# Antibody variants against a DUF721 domain-containing protein

Target, a DUF721 domain-containing protein from a candidate division Zixibacteria bacterium: MYNSEPKNIGAIISDLIKNLGYEKKLSELDAVKNWEEVAGDKISKISRAIKISDGRLTVRVPDPAWKQQLIFLKKELIAALNARLGKAVVNDIYFV

Starting antibody Fv, with its heavy chain (HC) and light chain (LC) each numbered sequentially: VH: EVQLLESGGGLVQPGGSLRLSCAASGFTISDYAMTWVRQAPGKGLEWVSSILVFLNITYYADSVKGRFTISRDNSKNTLYLQMNSLRAEDTAVYYCAKGLPLDQPIYSPALWGRGTLVTVSS VL: DIQMTQSPSSLSASVGDRVTITCRASQSISSRLNWYQQKPGKAPKLLIYAASSLQSGVPSRFSGSGSGTDFTLTISSLQPEDFATYYCQQAQSSLLTFGQGTKLEIK

This is the structural model for those sequences.
């Protein structure tokens, strides 16, 4: 027997939908916050995570040389972000 | 003032283990890619392992994968190479190297220590 | 894996000579190519990074050129302290590879 809570199936499904929606939004906000921790002190001073939408993290990098280097490390940065988040939230980074 | 000091080399029998250390001074290893490169007597340079310390990502040459582990202790500013199941072909001088600044090509061992000799003799 | 092939394997030259050493990658590495000098019993020393950028403290007689798959290290006027083994290394892949080395000897 599963959890024996008295809720009906309709209420359980509604709670799951709300929790998944909040959990996704919080995970996306955590990805923006975690950019600084993943990138470390040096990269954080020359870049800034702006937003995330549909798994695409937008990161501003004003210096062209740094932008090219971070583009080169894109797969590593995605892997490090998702490792810290504990799940695959980020699937792409767009450097502006 | 920037220095890398390797230690932990020595004579070991096949199947044995050694742990190499690389103490860094004058810079913070967490800002760099750090690399182990080895050179067998009379031979060329062979890459062993790297760690992108700032991302906590490790890479290994196929010849050492599953036997060697690169790691670090940021609080001691020290890089390690744990070498297990050692073989005669692992006999080499092992160099620790600091990469270029992060705005330059990442996989570029730039400053090298003096190396430490590992001899695996049956 | 990206294989790096140096040419020649060894060469003899006199002080004052212009020397060129070539390095070929098995696939494009853009300009992500480094050159090292190693003297017997010493650690390698970085000379050139990013194909053509001179490392701090390296004499200007050393220069690098090339992109893609073909790269050249040039010593414009050979000095006694330049007799050493030279290695190229690709920085395109996280699985670093070195050329087999070029030994430069005094004639």
């Amino acid at each position: 027997m599963y959890n024996s809570e008295p809720k009906n199936i309709g209420a359980i499904i509604s709670d799951l939908i709300k929790n998944l929606g909040y959990e996704k939004k919080l995970s996306e906000l955590d990805a923006v916050k975690n950019w600084e921790e993943v990138a470390g002190d040096k990269i954080s001073k020359i870049s800034r995570a702006i937003k995330i939408s549909d798994g695409r993290l937008t990161v501003r990098v004003p210096d062209p040389a740094w932008k090219q280097q971070l583009i080169f490390l894109k797969k590593e940065l995605i892997a490090a972000l998702n490792a810290r988040l504990g799940k695959a939230v980020v699937n792409d980074i767009y450097f502006v | 003032e920037v220095q890398l000091l390797e230690s932990g080399g020595g004579l070991v029998q096949p199947g044995g283990s050694l742990r190499l250390s690389c103490a860094a001074s004058g810079f913070t290893i967490s800002d760099y890619a750090m690399t182990w490169v080895r050179q067998a007597p009379g031979k060329g340079l062979e890459w062993v392992s790297s760690i992108l310390v700032f991302l906590n990502i490790t890479y290994y040459a196929d010849s050492v994968k599953g036997r060697f582990t690169i790691s670090r202790d940021n609080s001691k500013n020290t890089l390690y190479l744990q070498m297990n199941s050692l073989r005669a072909e692992d006999t080499a001088v092992y160099y620790c190297a600091k990469g270029l600044p992060l705005d330059q090509p990442i996989y570029s061992p730039a400053l090298w220590g003096r190396g430490t000799l590992v001899t695996v003799s049956s | 894996d990206i294989q790096m092939t140096q040419s020649p394997s060894s060469l003899s030259a006199s002080v004052g000579d212009r020397v060129t050493i070539t390095c070929r990658a098995s696939q494009s590495i853009s300009s992500r190519l480094n050159w090292y000098q190693q003297k017997p019993g010493k650690a390698p020393k970085l000379l050139i990074y990013a194909a053509s950028s001179l490392q701090s403290g390296v004499p200007s007689r050393f220069s690098g050129s090339g992109s893609g798959t073909d790269f050249t290290l040039t010593i414009s006027s050979l000095q006694p302290e330049d007799f050493a083994t030279y290695y190229c290394q690709q920085a395109q892949s996280s699985l670093l590879t070195f050329g087999q080395g070029t030994k430069l000897e005094i004639k």

All structures and binding effects here are computed rather than measured, and may be mistaken.

## Variant 1: HC L52I

The starting design is the first parent. What happens when its HC Leu52, in CDR-H2, becomes isoleucine?

Result: The swap is predicted to destabilize the complex, so the parent stays. HC Leu52 only grazes target Leu73 and Glu76, yet the isoleucine variant cannot be placed reliably on the target. Branching closer to the backbone may disturb the loop, but such light contacts do not explain the loss.

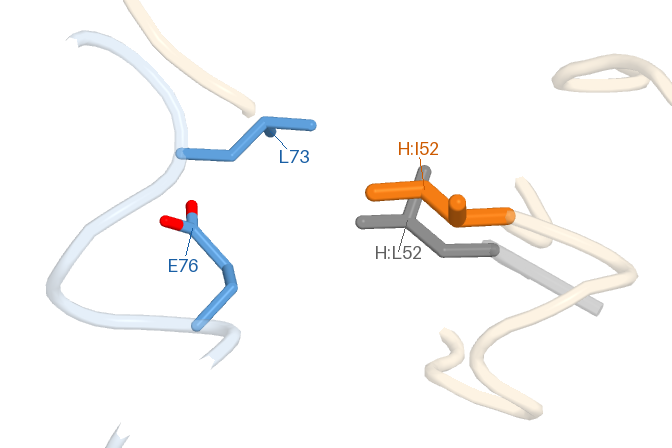
HC L52I is shown with target Leu73 and Glu76, with the old side chain in gray, the new one in orange and target residues in blue. Here and below, any dashes link polar atoms that lie close in one sampled model; some don't hold up in repeat predictions, and the text doesn't count them.

## Variant 2: LC Q92Y

How does an aromatic tyrosine compare with LC Gln92 in CDR-L3?

Result: The modelled interaction is essentially unchanged, and the swap is not kept. Glutamine just reaches target Phe72, whereas tyrosine rests against it. HC Asp103 also gains contact with target Ala65, and LC Arg32 forms a hydrogen bond to target Gln69. These added contacts bring no clear predicted benefit.

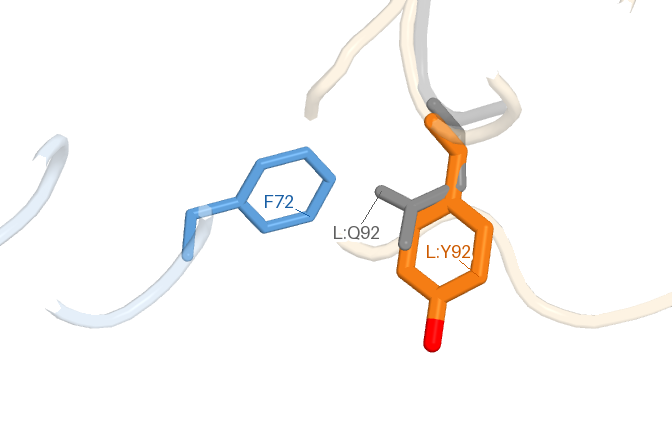
HC and LC aside, this close-up centers on the LC Q92Y swap and target Phe72.

## Variant 3: HC F54T

What follows when the small, polar threonine replaces HC Phe54 in CDR-H2?

Result: This variant underperforms in silico and is set aside. The phenylalanine ring lies against target Ile43 and Leu73, both hydrophobic helix residues. With threonine, no dependable binding arrangement emerges, probably because it is too short and polar to cover that surface.

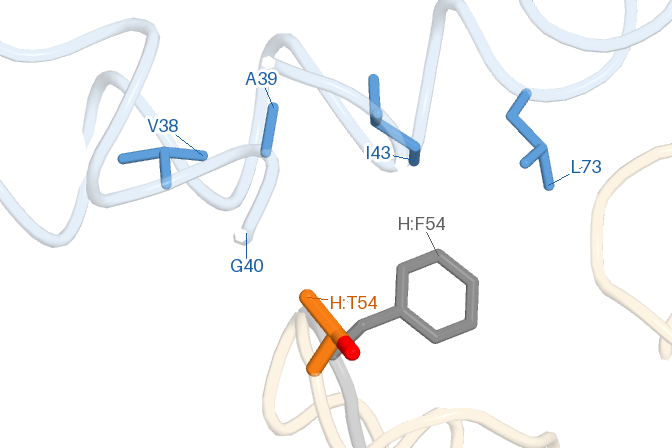
HC F54T appears with target Val38, Ala39, Gly40, Ile43 and Leu73.

## Variant 4: LC R32M

LC Arg32 lies in CDR-L1. What does methionine, also flexible but uncharged, do in its place?

Result: The modelled interaction gets much weaker, so arginine stays. In the parent it leans on target Phe72, while the methionine variant has no trustworthy modelled position. Arginine's flat, positively charged tip can interact favorably with an aromatic ring, which may be what methionine fails to replace.

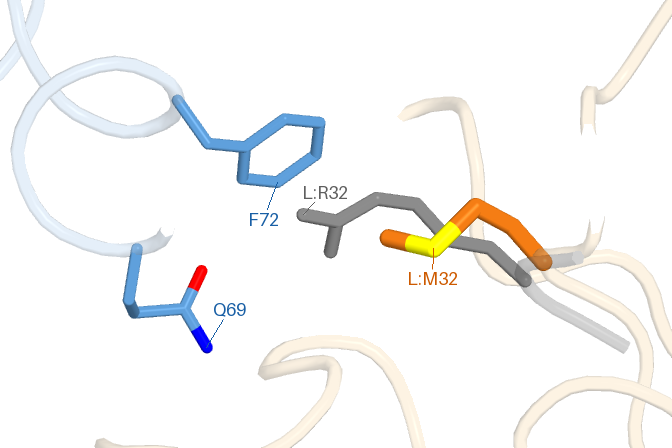
LC R32M is drawn beside target Gln69 and Phe72.

## Variant 5: LC R32N

How does a short, polar asparagine fare at the same CDR-L1 position?

Result: It is predicted to destabilize the complex severely, and the parent is retained. The model settles on no convincing arrangement, so what becomes of the contact with target Phe72 is unknown. Taken with methionine, this suggests that neither length nor polarity alone substitutes for arginine's combination of reach and charge.

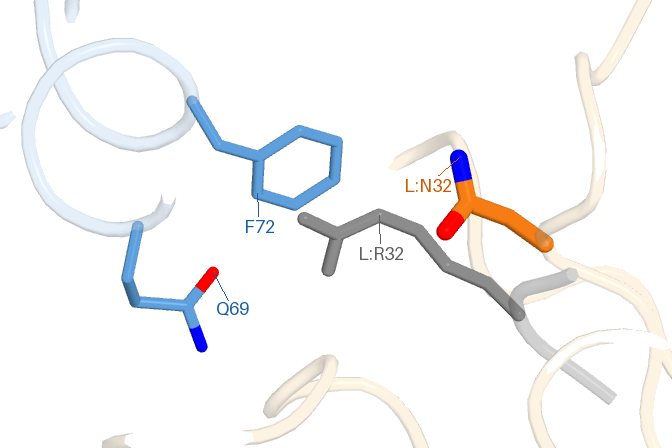
Target Gln69 and Phe72 accompany LC R32N in this view.

## Variant 6: HC L102Q

What is the effect of turning HC Leu102, in CDR-H3, into glutamine?

Result: The modelled interaction gets weaker, and leucine is kept. Its side chain nestles against target Ile43 and Trp66, and a backbone hydrogen bond links it to target Gln69. The glutamine variant's placement is uncertain. A likely cost is bringing an amide, which needs hydrogen-bond partners, onto a largely nonpolar patch.

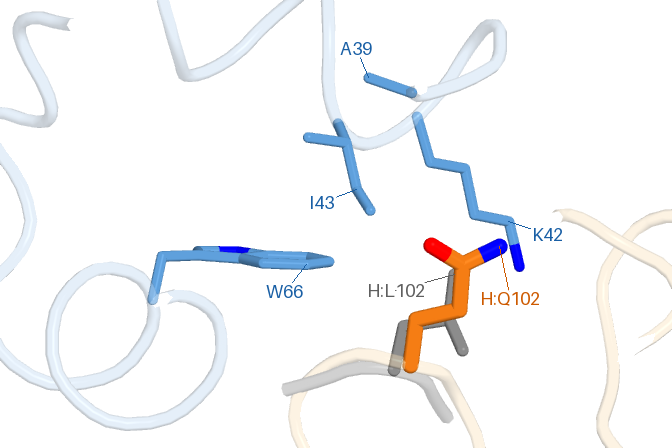
HC L102Q is shown with target Ala39, Lys42, Ile43 and Trp66.

## Variant 7: HC L102N

Asparagine is polar but closer to leucine in shape. How does it perform at HC position 102?

Result: The variant underperforms the parent in silico and is dropped. No reliable structure shows asparagine taking over leucine's contacts with target Ile43 and Trp66. Both amides fall short, which suggests that this patch prefers a hydrophobic partner.

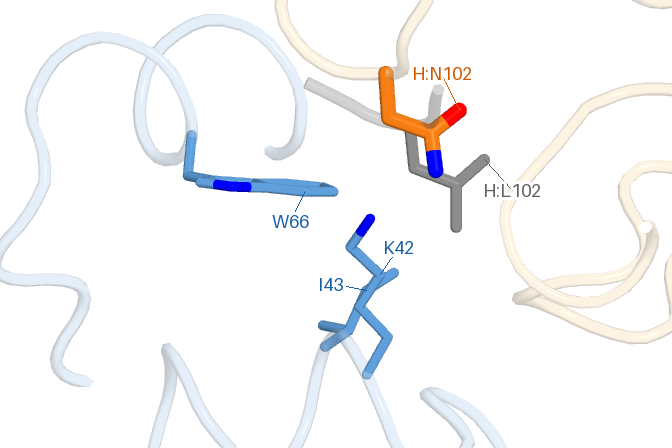
HC L102N appears alongside target Lys42, Ile43 and Trp66.

## Variant 8: HC I106F

What happens when HC Ile106, in CDR-H3, becomes the larger phenylalanine?

Result: A large destabilization of the complex is predicted, so the parent stands. Isoleucine fits against target Gln69 and Leu73, one helical turn apart, whereas the variant cannot be positioned with confidence. Both side chains are hydrophobic, so the ring's bulk or shape is the likelier problem.

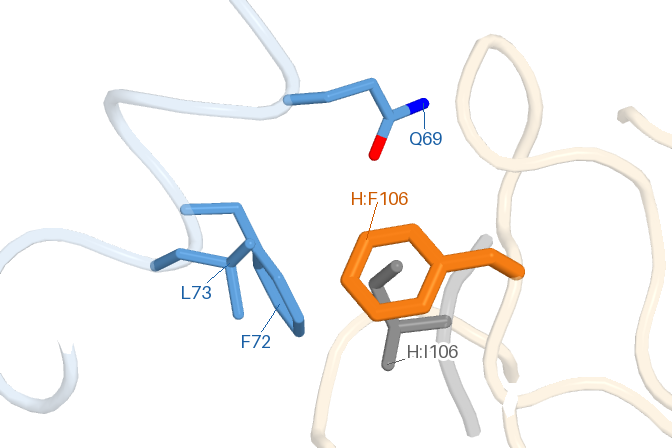
HC I106F is drawn with target Gln69, Phe72 and Leu73.

## Variant 9: HC F54W

Back in CDR-H2, how does tryptophan compare with HC Phe54?

Result: The swap is predicted to stabilize the complex, and this variant becomes the parent. Phenylalanine contacts target Ile43 and Leu73, while tryptophan lies against target Ala39 and Leu73. Elsewhere, LC Arg32 gains a hydrogen bond to target Gln69. The broader indole ring plausibly fills the space between the target's helices more fully.

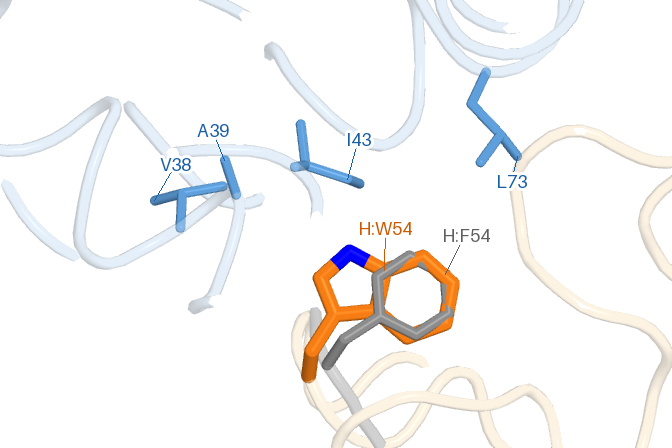
Target Val38, Ala39, Ile43 and Leu73 are shown with HC F54W.

## Variant 10: HC W54Y

The parent now carries HC Trp54. What does another aromatic residue, tyrosine, do there?

Result: The modelled interaction gets far weaker, and tryptophan stays. The parent's contacts with target Ala39 and Leu73 give way to an arrangement too uncertain to interpret. An aromatic ring alone seems insufficient: tyrosine covers less surface, and its hydroxyl may land where it has no partner.

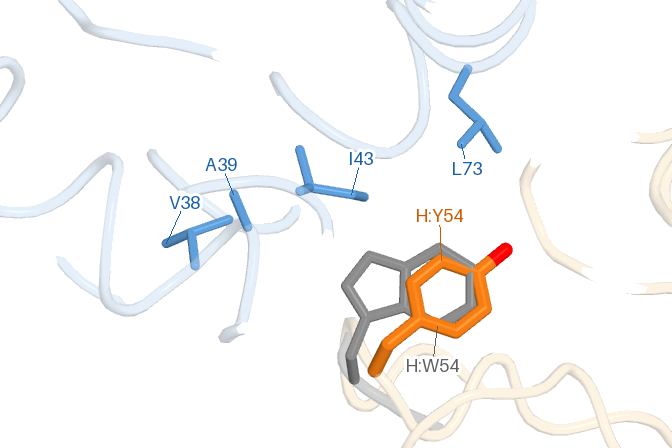
HC W54Y appears with target Val38, Ala39, Ile43 and Leu73.

## Variant 11: HC Q104T

What comes of shortening HC Gln104, in CDR-H3, to threonine?

Result: In silico the variant underperforms by a wide margin, and it is not carried forward. In the current parent, glutamine only brushes target Gln69. Threonine makes a backbone hydrogen bond with that residue, and HC Leu102 gains one too. These contacts do not explain the loss, although a side chain that branches next to the backbone might strain the loop.

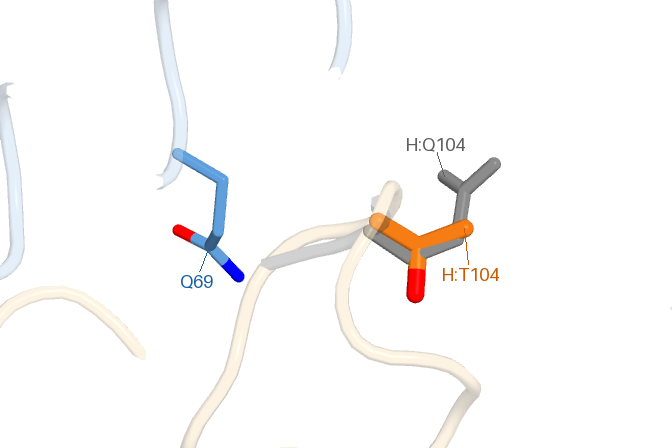
HC Q104T is shown next to target Gln69.

## Variant 12: LC A91S

Serine adds a hydroxyl to LC Ala91 in CDR-L3. What is the effect?

Result: The variant performs about as well as the parent in silico, and alanine is retained. Either residue makes only glancing contact with target Phe72. The hydroxyl picks up no new interaction with the target, consistent with a small change at the edge of the contact surface.

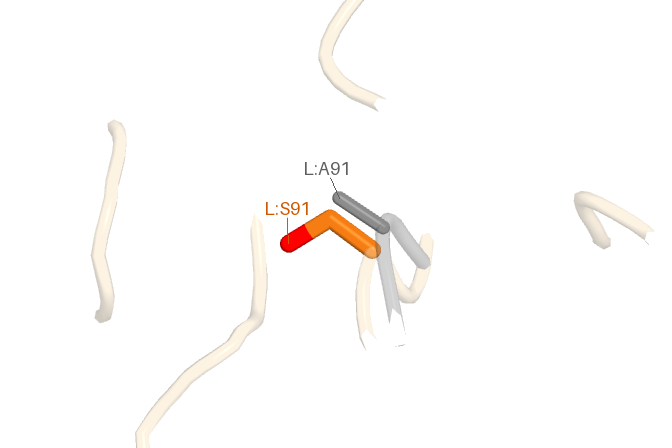
LC A91S is shown with no target residue near enough to be drawn.

## Variant 13: HC W54V

How does the compact, hydrophobic valine fare in place of HC Trp54?

Result: It is predicted to destabilize the complex greatly, so the parent is unchanged. Tryptophan spans target Ala39 and Leu73, while the valine variant yields no credible bound structure. Alongside the threonine and tyrosine results, this suggests that the site needs a broad, mostly nonpolar surface, which tryptophan supplies best.

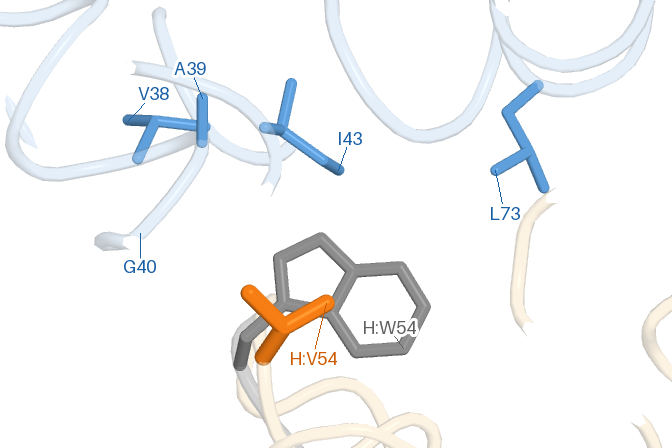
HC W54V is drawn among target Val38, Ala39, Gly40, Ile43 and Leu73.

## Variant 14: HC L102P

Proline is nonpolar and restricts the backbone. What happens when it replaces HC Leu102 in CDR-H3?

Result: The modelled interaction gets much weaker, and the swap is discarded. Leucine contacts target Ile43 and Trp66. Proline keeps Trp66, trades Ile43 for target Lys42, and makes a backbone hydrogen bond with target Gln69, as does HC Gln104.

Elsewhere, HC Leu52 loses contact with target Glu76, HC Trp54 leaves target Leu73, and LC Arg32 loses its hydrogen bond to Gln69. Proline may shift how the antibody sits, so leucine's shape appears to matter as well as its hydrophobicity.

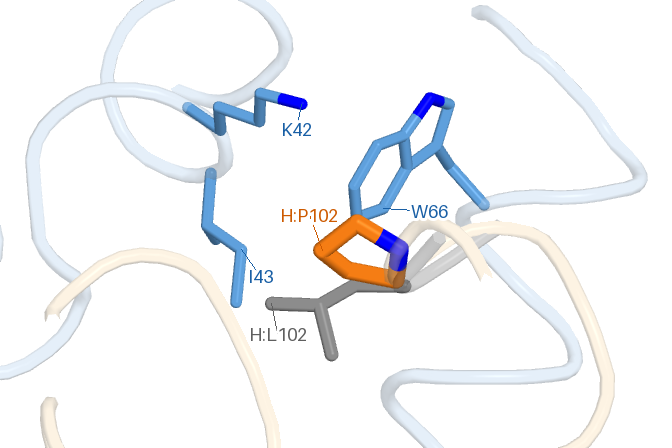
HC L102P appears beside target Lys42, Ile43 and Trp66.

## Variant 15: HC L55I

What follows when HC Leu55, in CDR-H2, is exchanged for its isomer isoleucine?

Result: This variant heavily underperforms in silico, so leucine remains. Leucine sits among target Val38, Glu76, Leu77 and Ala80. Isoleucine no longer reaches Leu77, and neighboring HC Trp54 loses target Leu73. A new backbone hydrogen bond between HC Gln104 and target Gln69 does not compensate. The pocket seems sensitive to where the side chain branches.

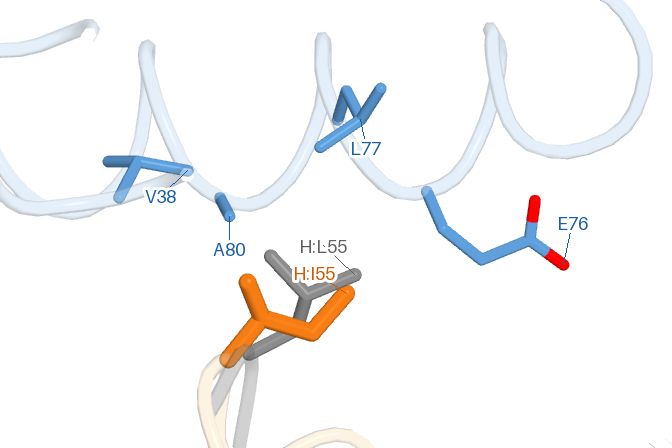
HC L55I is shown with target Val38, Glu76, Leu77 and Ala80.

## Variant 16: HC Y32Q

In CDR-H1, how does glutamine compare with HC Tyr32?

Result: The swap is predicted to destabilize the complex and is not adopted. Tyrosine hydrogen-bonds to target Lys42, which the shorter glutamine scarcely reaches. HC Asp31 gains a salt bridge with that lysine, and HC Gln104 gains a backbone hydrogen bond with target Gln69. However, HC Leu52 and HC Trp54 lose their contacts with target Glu76 and Leu73, respectively. The lost bond and packing may outweigh the new polar interactions.

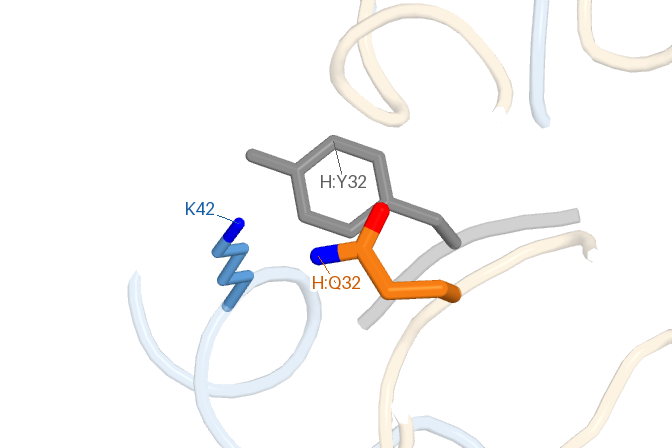
Target Lys42 is drawn with HC Y32Q.

## Variant 17: HC D103P

What happens when proline replaces the negatively charged HC Asp103 in CDR-H3?

Result: The modelled interaction gets much stronger, and this variant becomes the parent. Aspartate rests against target Trp66, while proline contacts both Trp66 and target Ala65. HC Leu102 gains packing against target Gln69, and HC Ile106 against target Phe72, although HC Trp54 gives up its packing with target Ala39 and Leu73.

Proline's nonpolar ring probably suits the alanine and tryptophan surface better than a carboxylate does. It may also hold the loop in a shape that brings its neighbors against the target.

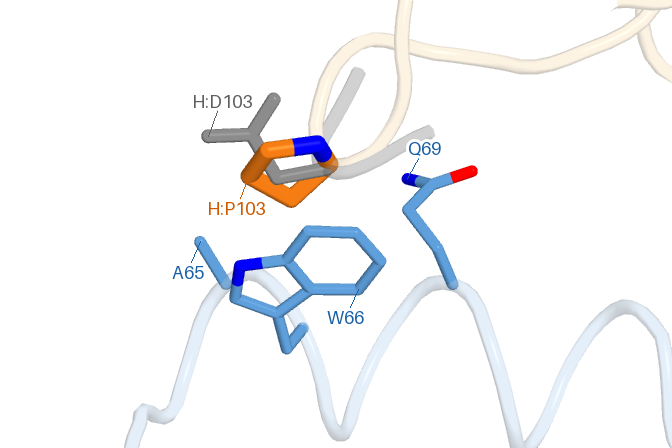
HC D103P appears with target Ala65, Trp66 and Gln69.

## The best design

The best design carries HC F54W/D103P with an unchanged LC. It far outperforms the starting design in silico, and its interface is predicted with confidence.

Its sequence: VH: EVQLLESGGGLVQPGGSLRLSCAASGFTISDYAMTWVRQAPGKGLEWVSSILVWLNITYYADSVKGRFTISRDNSKNTLYLQMNSLRAEDTAVYYCAKGLPLPQPIYSPALWGRGTLVTVSS VL: DIQMTQSPSSLSASVGDRVTITCRASQSISSRLNWYQQKPGKAPKLLIYAASSLQSGVPSRFSGSGSGTDFTLTISSLQPEDFATYYCQQAQSSLLTFGQGTKLEIK

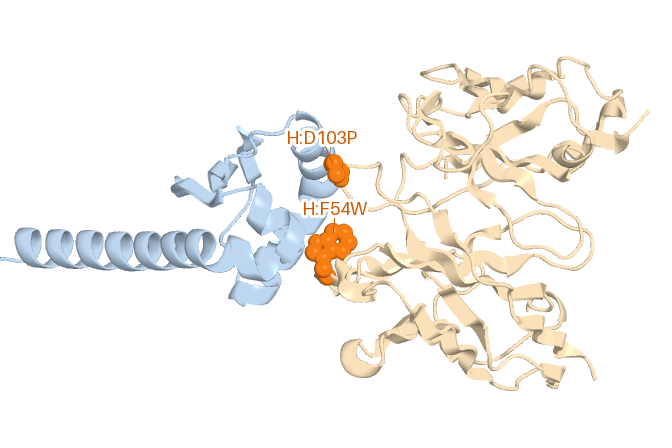
The whole final complex is shown with the target in pale blue, the binder in pale orange and the side chains of HC F54W/D103P as orange spheres.

## What this target wants from a binder

The predictions favor closely fitted, mostly nonpolar side chains against the target's helices. In CDR-H2, that means tryptophan at HC position 54, which in the final model contacts target Ile43 and hydrogen-bonds to the backbone of target Ala39. Beside it, HC Leu55 reaches target Val38, Glu76 and Leu77. In CDR-H3, the favored residues are HC Leu102 against target Ile43, Trp66 and Gln69, HC Pro103 against target Ala65 and Trp66, and HC Ile106 against target Phe72 and Leu73.

Polar contacts complete the modelled interface. LC Arg32 lies against target Phe72 and hydrogen-bonds to target Gln69, which also makes a backbone hydrogen bond with HC Ile106. HC Tyr59 and HC Tyr107 hydrogen-bond to target Glu76, though no swap tests either tyrosine.

The predictions disfavor smaller residues at HC position 54, amides or proline at HC position 102, phenylalanine at HC position 106, and methionine or asparagine in place of LC Arg32. They also disfavor HC Y32Q and the swaps that add branching near the backbone at HC positions 52, 55 and 104. Proline's predicted benefit is specific to its position, and extra hydrogen bonds alone do not ensure a stronger modelled interaction.